A nanobody against archaeal arsenate reductase

The surface we are looking at lies at the C-terminal end of an archaeal arsenate reductase, ARSC1 (arsC). It is made of a short helix, the loop leading into it, the chain's last residue and a neighbouring helix from near the N-terminus. A nanobody covers this patch with its CDR loops and a little of its framework. All the structures and binding changes here are a model's predictions, and none is an experimental observation.

Here is the target: MKLYHNPRCSKSRQTLDLVNNESPEIVLYLKNPLSKQQIKDLITRLKDPISELIRWGDKEAPNKPEHIDSGVIIDILVENPKLMQRPILDNGKVAIICRPPEKSLDLF

Here is the starting nanobody: QVQLQESGGGLVQAGGSLRLSCAASGNTSDIRAMGWYRQAPGKEREFVAAIATSGLTGYADSVKGRFTISRDNAKNTVYLQMNSLKPEDTAVYYCASNFLKYWGQGTQVTVSS

Folding the sequences together gives this model.
């Protein structure tokens, strides 16, 4: 079980608080960015629409393209890991964006 | 298809207690976490409490220490024990499950001063 975590994000901290007794592996993806292959693999497990993996409202985000495939997502996140939506809980088979944080409980 | 049915709402004086129930029926083998949201008049629906199939629980800060969620997996039923009720707890309480996919019809809780 992996939690993709940003300590500066309130929803990421709230999710960690909910699931910490299950001892998830904390992935600080801003300090140790995901590789291209790791992002590709995460996309295959994501239950949410893949377009939601990008923080399109961030000042550094590109304009949201009309057509979004996994290649677009991968290119954005390799260039700027800060644009990845967080938190993400991933049990190795299914990954979910925990917004709202209590959505994390569905993986237990 | 899962159906959720709440019960146990009512009128209670401040400081009192109520116990809500939410029973799940239908294709229940797919049910995961179950929980409670509430909506007061003129306000947005807010999270109250949820419990995973494993028994892992989560609570909103406003209810911690006063509310307790529990689950009977054999009956596919969750319970919300609400103690030390305040007028601010007055709302329609909704049961939800499965990534917030399924919702009940709601049960009214009214706390008088």
């Amino acid at each position: 079980m992996k939690l993709y975590h940003n300590p500066r994000c309130s929803k990421s901290r709230q999710t960690l608080d909910l699931v910490n007794n299950e001892s998830p592996e904390i992935v600080l993806y801003l300090k140790n960015p995901l590789s291209k292959q790791q992002i590709k693999d995460l996309i295959t497990r994501l239950k949410d629409p893949i377009s939601e993996l990008i923080r399109w409202g961030d000042k550094e985000a590109p304009n949201k393209p009309e057509h979004i495939d996994s290649g677009v997502i991968i290119d954005i996140l390799v260039e700027n890991p800060k644009l990845m939506q967080r938190p993400i809980l991933d049990n190795g088979k299914v990954a979910i964006i925990c917004r709202p944080p209590e959505k994390s409980l569905d993986l237990f | 298809q899962v159906q959720l049915q709440e019960s146990g709402g009512g009128l209670v004086q401040a400081g009192g207690s109520l116990r809500l129930s939410c029973a799940a029926s239908g294709n229940t083998s797919d049910i995961r976490a179950m929980g409670w949201y509430r909506q007061a008049p003129g306000k947005e629906r807010e999270f109250v409490a949820a419990i995973a199939t494993s028994g892992l629980t989560g609570y909103a800060d406003s209810v911690k220490g006063r509310f307790t969620i529990s689950r009977d997996n054999a009956k596919n039923t969750v319970y919300l024990q609400m103690n030390s009720l305040k007028p601010e707890d007055t709302a329609v309480y909704y049961c939800a499950s499965n990534f917030l996919k399924y919702w009940g019809q709601g049960t009214q809780v009214t706390v008088s001063s």

Numbering runs sequentially along each chain, without an antibody scheme. At the outset, the binder's CDR1 lies against target L105 and D106, its CDR2 reaches target E22, L105 and F108, and its CDR3 rests around target P100 and K103. Framework residues Y37 and F47 meet target E102. Every mutation is in the binder, and each mutant is compared with the baseline, the best design so far.

1. We begin in CDR2 with T53->R, and computed binding goes up. The threonine makes a hydrogen bond to the backbone of target F108, whereas the arginine only grazes that residue, so the contacts do not explain the gain. Perhaps a positive charge suits the acidic end of the target chain, but that is an inference. R53 joins the baseline.

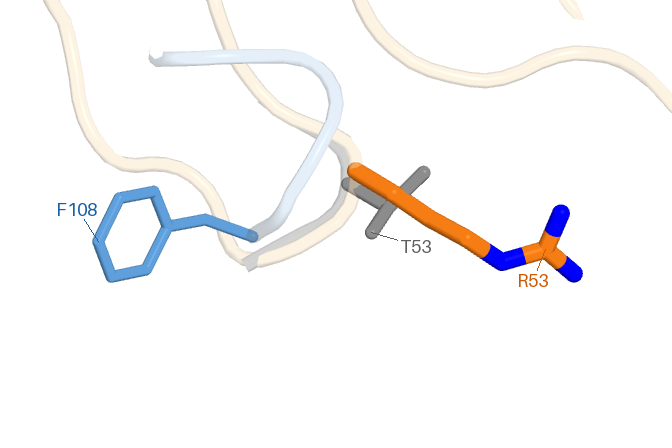
T53->R beside target F108, with the old side chain gray, the new one orange and target residues blue, as in all the close-ups. Only one of the repeated predictions is pictured each time, with dashes for its possible hydrogen bonds; some don't hold up in repeat predictions, and the text doesn't count them.

2. Next come R53->S and G58->D, both in CDR2. The modelled interaction gets much weaker, and the complex has no reliable pose. In the baseline, G58 sits just within reach of target L18 and L105. An aspartate would bring a charge up to those leucines, which is plausibly costly, although the loss of the arginine could matter too. Neither mutation is kept.

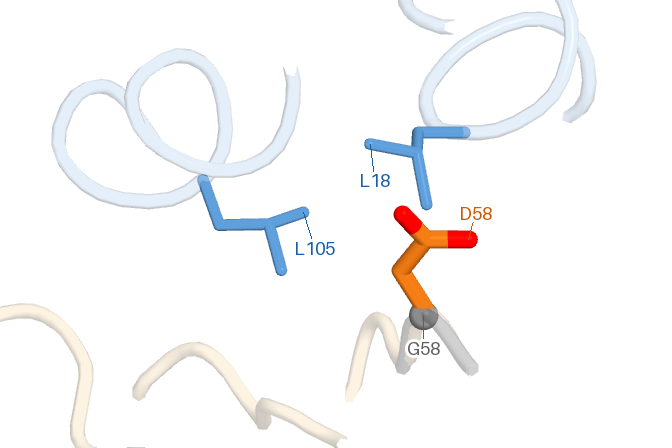
G58->D near target L18 and L105, with the mutant overlaid on the baseline pose.

3. With A33->S in CDR1 and G58->A in CDR2, computed binding goes up. S33 keeps the alanine's packing on target L105 and D106 and its backbone hydrogen bond to D106, and adds a hydrogen bond from its hydroxyl to that aspartate. The methyl of A58 now rests on target L18 and L105, which the glycine hardly reached. Meanwhile, binder Y37 lets go of target E102, and binder S54 loses a hydrogen bond to the backbone of target F108. Both small additions suit their surroundings, so we cannot divide the credit. Both enter the baseline.

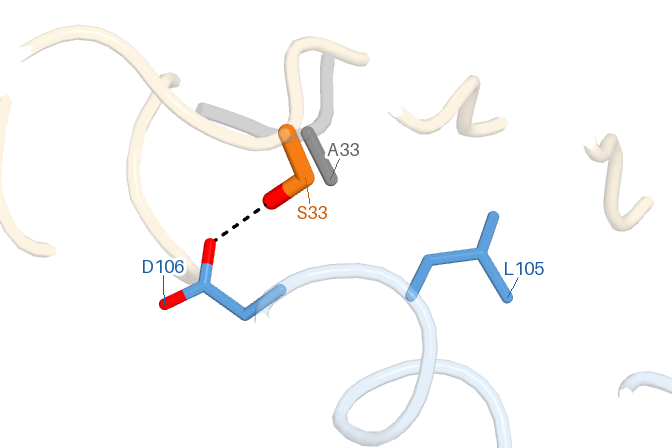
A33->S with target L105 and D106.

4. Now take R32->A in CDR1 with L56->F in CDR2. Computed binding goes down sharply. The alanine still touches target D106, but cannot make the arginine's salt bridge to it. L56 lies on target V19, L105 and F108, while the phenylalanine keeps L105 and trades the others for L18. Binder S54 and A58 also lose packing, on target F108 and L18 respectively. The missing charge, a rigid ring fitting poorly, or both may be responsible. The baseline stays.

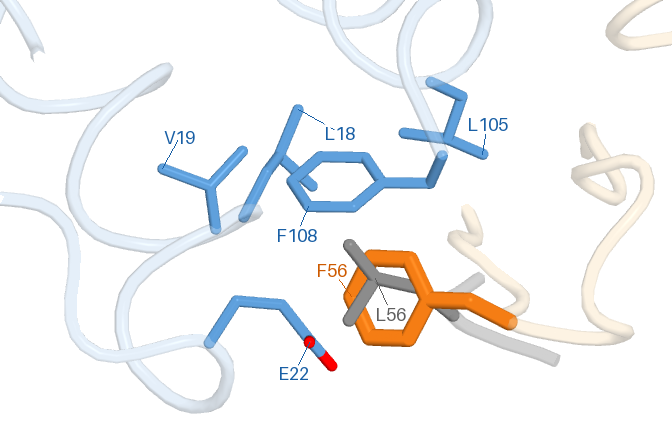
L56->F among target L18, V19, E22, L105 and F108.

5. S54->T, in CDR2, leaves the modelled interaction about as strong as before. Either residue packs on target F108 and forms a backbone-to-backbone hydrogen bond with it. That bond needs no particular side chain, which may be why an extra methyl matters so little. We keep the serine.

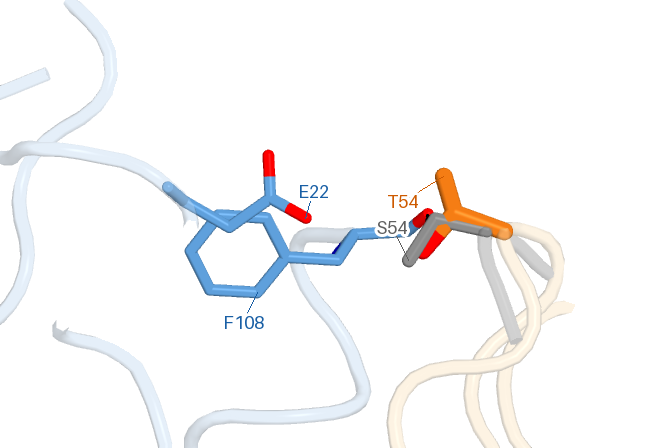
S54->T beside target E22 and F108.

6. When S33->L in CDR1 is paired with L56->P in CDR2, the modelled interaction gets far weaker. No trustworthy pose emerges, so we can only reason from the baseline. Leucine at 33 removes the hydroxyl that bonds to target D106 and adds bulk at a close contact. Proline at 56 restricts the loop's backbone and has less reach toward target V19, L105 and F108. Either could be enough, and both are dropped.

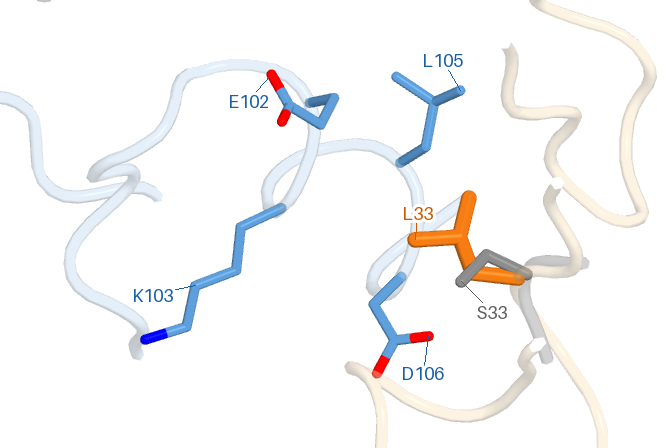
S33->L near target E102, K103, L105 and D106, with the mutant superposed on the baseline pose.

7. Here we have S33->Y in CDR1 and F99->R in CDR3. Computed binding goes down a long way. The tyrosine packs on target K103, L105 and D106, but the serine's hydrogen bonds to D106 are gone. The arginine leaves target P100, lies along I96, K103 and D106, and forms a salt bridge with D106. Binder Y37 also regains target E102. These new contacts apparently cannot replace the close fit of the serine, the phenylalanine or both, and the baseline holds.

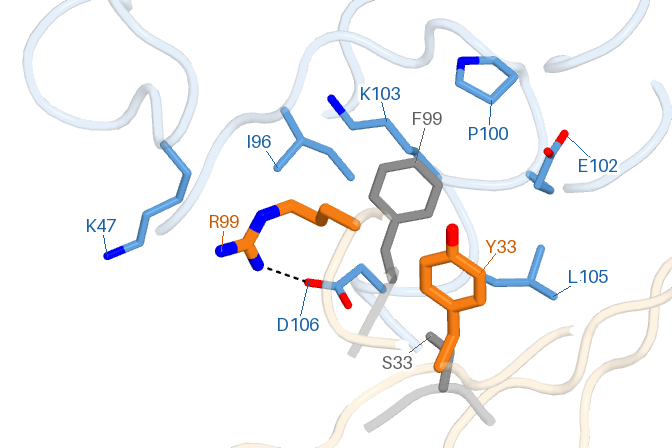
S33->Y and F99->R among target K47, I96, P100, E102, K103, L105 and D106.

8. A52->L is a single mutation in CDR2, and it makes the modelled interaction much weaker. The alanine nestles against target L105 and F108; with leucine, the binder cannot be placed with any certainty. Both side chains are hydrophobic, so the likely problem is size. There seems to be room for a methyl and little more. A52 stays.

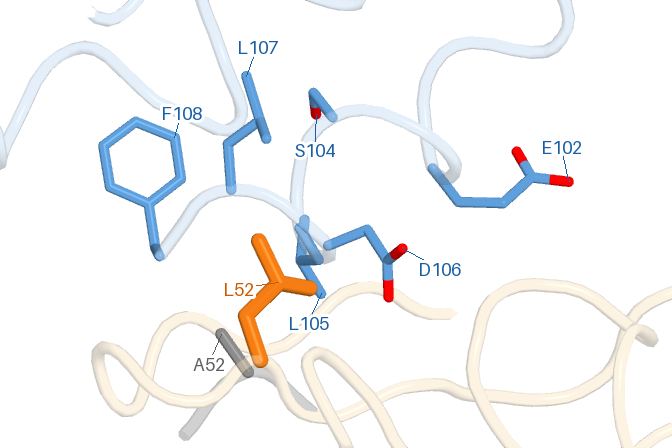
A52->L near target E102, S104, L105, D106, L107 and F108, with the mutant placed on the baseline pose.

9. For I51->V with S54->E, both in CDR2, computed binding goes down steeply. The contacts hardly move and offer no clear explanation. Position 51 still just brushes target L105, and E54 keeps the packing and backbone hydrogen bond with target F108. The glutamate may be repelled by target E22 or the chain's terminal carboxylate, or the valine may support the loop less well. We keep neither.

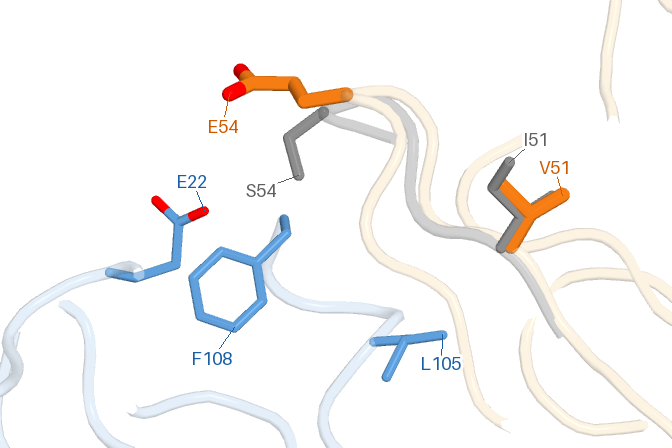
S54->E and I51->V with target E22, L105 and F108.

10. F99->Q, alone in CDR3, makes the modelled interaction weaker. The phenylalanine packs on target P100 and K103. Glutamine keeps K103 and gains a backbone hydrogen bond to target D106, but loses P100. A proline ring and the hydrocarbon stem of a lysine make a good seat for a phenyl group, and a polar amide probably fills it less well. The baseline is unchanged.

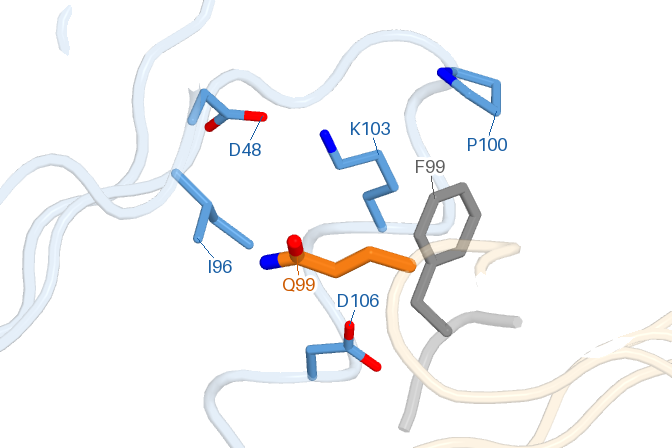
F99->Q among target D48, I96, P100, K103 and D106.

11. Then we have R53->K in CDR2 with F99->W in CDR3, and computed binding goes down. Lysine skims target F108 as arginine does, and tryptophan packs on target P100 and K103 as phenylalanine does. The contacts leave this loss unexplained. Preserving the charge at one position and an aromatic ring at the other is not enough, so R53 and F99 remain.

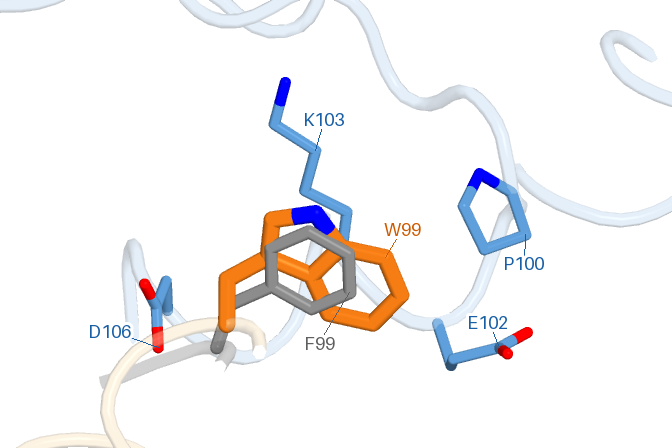
F99->W beside target P100, E102, K103 and D106.

12. With R32->K in CDR1 and L100->R in CDR3, the modelled interaction gets stronger. K32 still packs on target D106, though without the arginine's salt bridge. Binder L100 has no stable contact in the baseline, and R100 only brushes target P100 and E102. No new bond accounts for the gain. Positive charge near E102 might help, but neither mutation is tested alone. Both join the baseline, in which binder L56 now rests on target E22 and F108, and binder A58 on target L18.

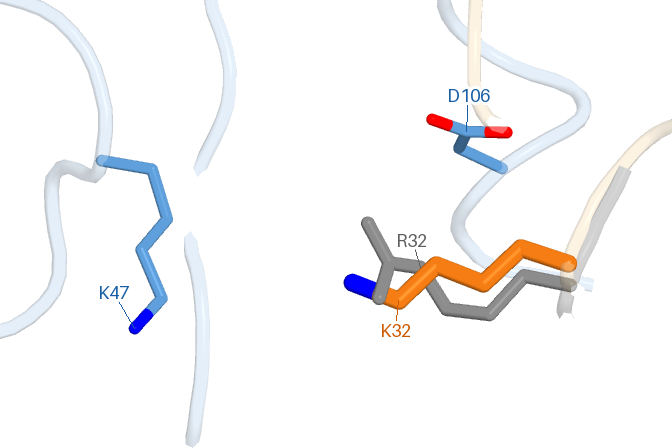
R32->K with target K47 and D106.

13. F99->Q comes up again on this new baseline, and computed binding goes down heavily. The glutamine packs on target K103 and D106 and hydrogen bonds to D106, but once more gives up target P100. Binder L56 also slips off target E22. The same mutation has now lost ground in two backgrounds, which suggests that the ring's packing is worth more than a polar bond here. F99 stays.

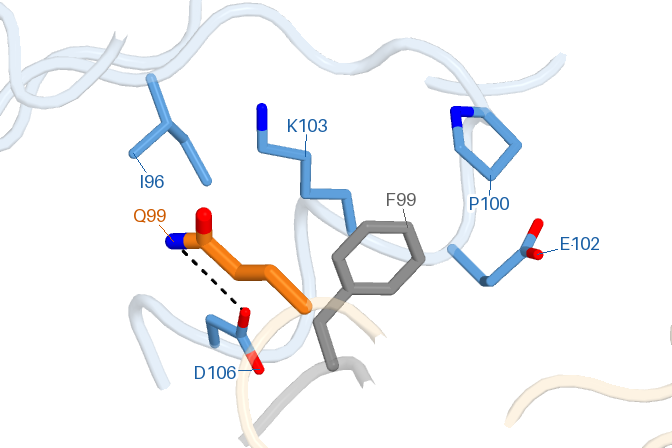
F99->Q among target I96, P100, E102, K103 and D106.

14. Combine A58->T in CDR2 with F99->D in CDR3, and the modelled interaction gets much weaker. Threonine packs on target L18 just as alanine does. The aspartate keeps target K103, loses P100 and puts a negative charge close to target D106. Lost packing and repulsion make D99 the likelier cause, though we cannot clear the threonine. Both are discarded.

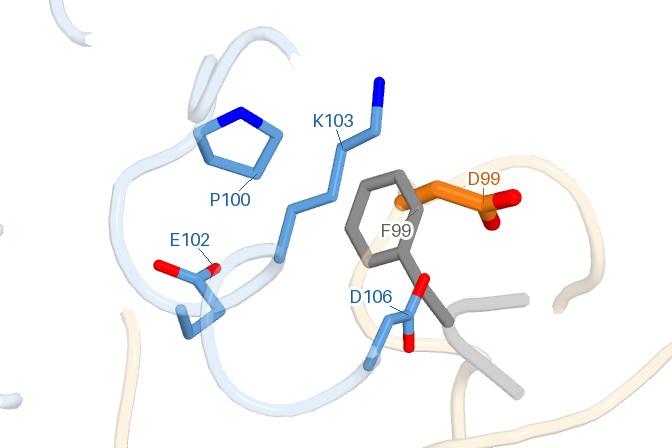
F99->D near target P100, E102, K103 and D106.

15. After N98->K in CDR3, computed binding goes down by a wide margin. Asparagine and lysine alike make only glancing contact with target D106, so the local contacts tell us little. Farther away, binder L56 loses target E22, while binder Y37 bonds to target E102 and binder A58 gains target L105. The asparagine may help shape CDR3, and we keep it. Notice that adding positive charge near an acidic patch is no general recipe.

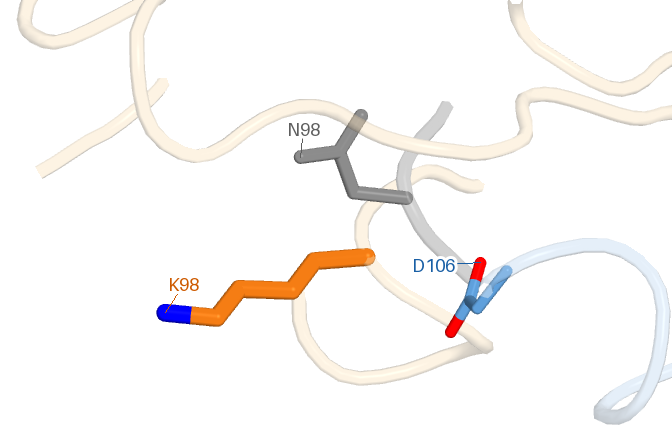
N98->K beside target D106.

16. I51->E and L56->R, both in CDR2, make the modelled interaction far weaker. E51 loses the isoleucine's faint contact with target L105. R56 forms a salt bridge with target E22 and packs on L105 and F108, but the whole binder shifts. In CDR1, K32 comes off target D106, and S33 loses its packing on L105 and its backbone hydrogen bond to D106. The salt bridge seems poor compensation for that, whichever mutation drives the shift. The baseline stands.

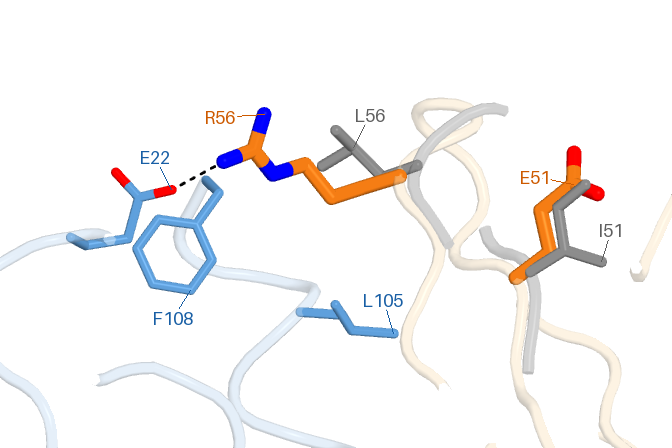
L56->R and I51->E with target E22, L105 and F108, the baseline binder being overlaid on the new pose.

17. With L56->W in CDR2, computed binding goes down drastically, and no dependable pose is found. The leucine lies against target E22 and F108, where the two helices meet, and an indole is probably too large for that space. This fits the phenylalanine, proline and arginine mutants, although each of those carries a second mutation. L56 stays.

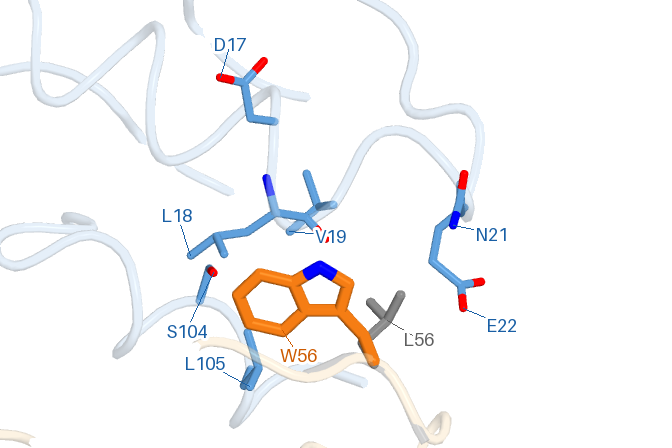
L56->W near target D17, L18, V19, N21, E22, S104 and L105, with the mutant set on the baseline pose.

The best design overall is mutant 12, which carries R32->K, A33->S, T53->R, G58->A and L100->R. Its predicted binding is far stronger than that of the start, and its interface is modelled with confidence.

Here is its sequence: QVQLQESGGGLVQAGGSLRLSCAASGNTSDIKSMGWYRQAPGKEREFVAAIARSGLTAYADSVKGRFTISRDNAKNTVYLQMNSLKPEDTAVYYCASNFRKYWGQGTQVTVSS

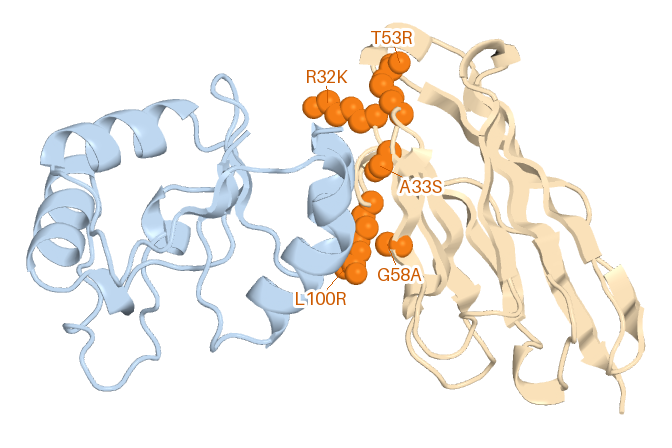
The whole final complex, with the target pale blue, the binder pale orange and the side chains that differ from the start as orange spheres.

So what does this target want? The predictions favor a close fit around target L105, D106 and F108, made largely with small side chains. That means serine at binder position 33 to hydrogen bond with D106, alanine at 52 against L105 and F108, and alanine at 58 on target L18. Position 54 bonds to F108 through its backbone and accepts serine or threonine. The larger contacts come from leucine at 56 on target E22 and F108, phenylalanine at 99 on target P100 and K103, and framework F47 on target E102. At the rim, the predictions favor arginine at 53 and, as a pair, K32 and R100, for reasons the contacts leave open.

They disfavor extra bulk at 52 and 56, glutamine at 99 and lysine at 98. With less certainty, because the mutations come in pairs, they also argue against large residues at 33, other replacements for F99, and acidic residues at 51, 54 or 58. Above all, the predictions favor preserving the existing fit over trading it for a new salt bridge or hydrogen bond.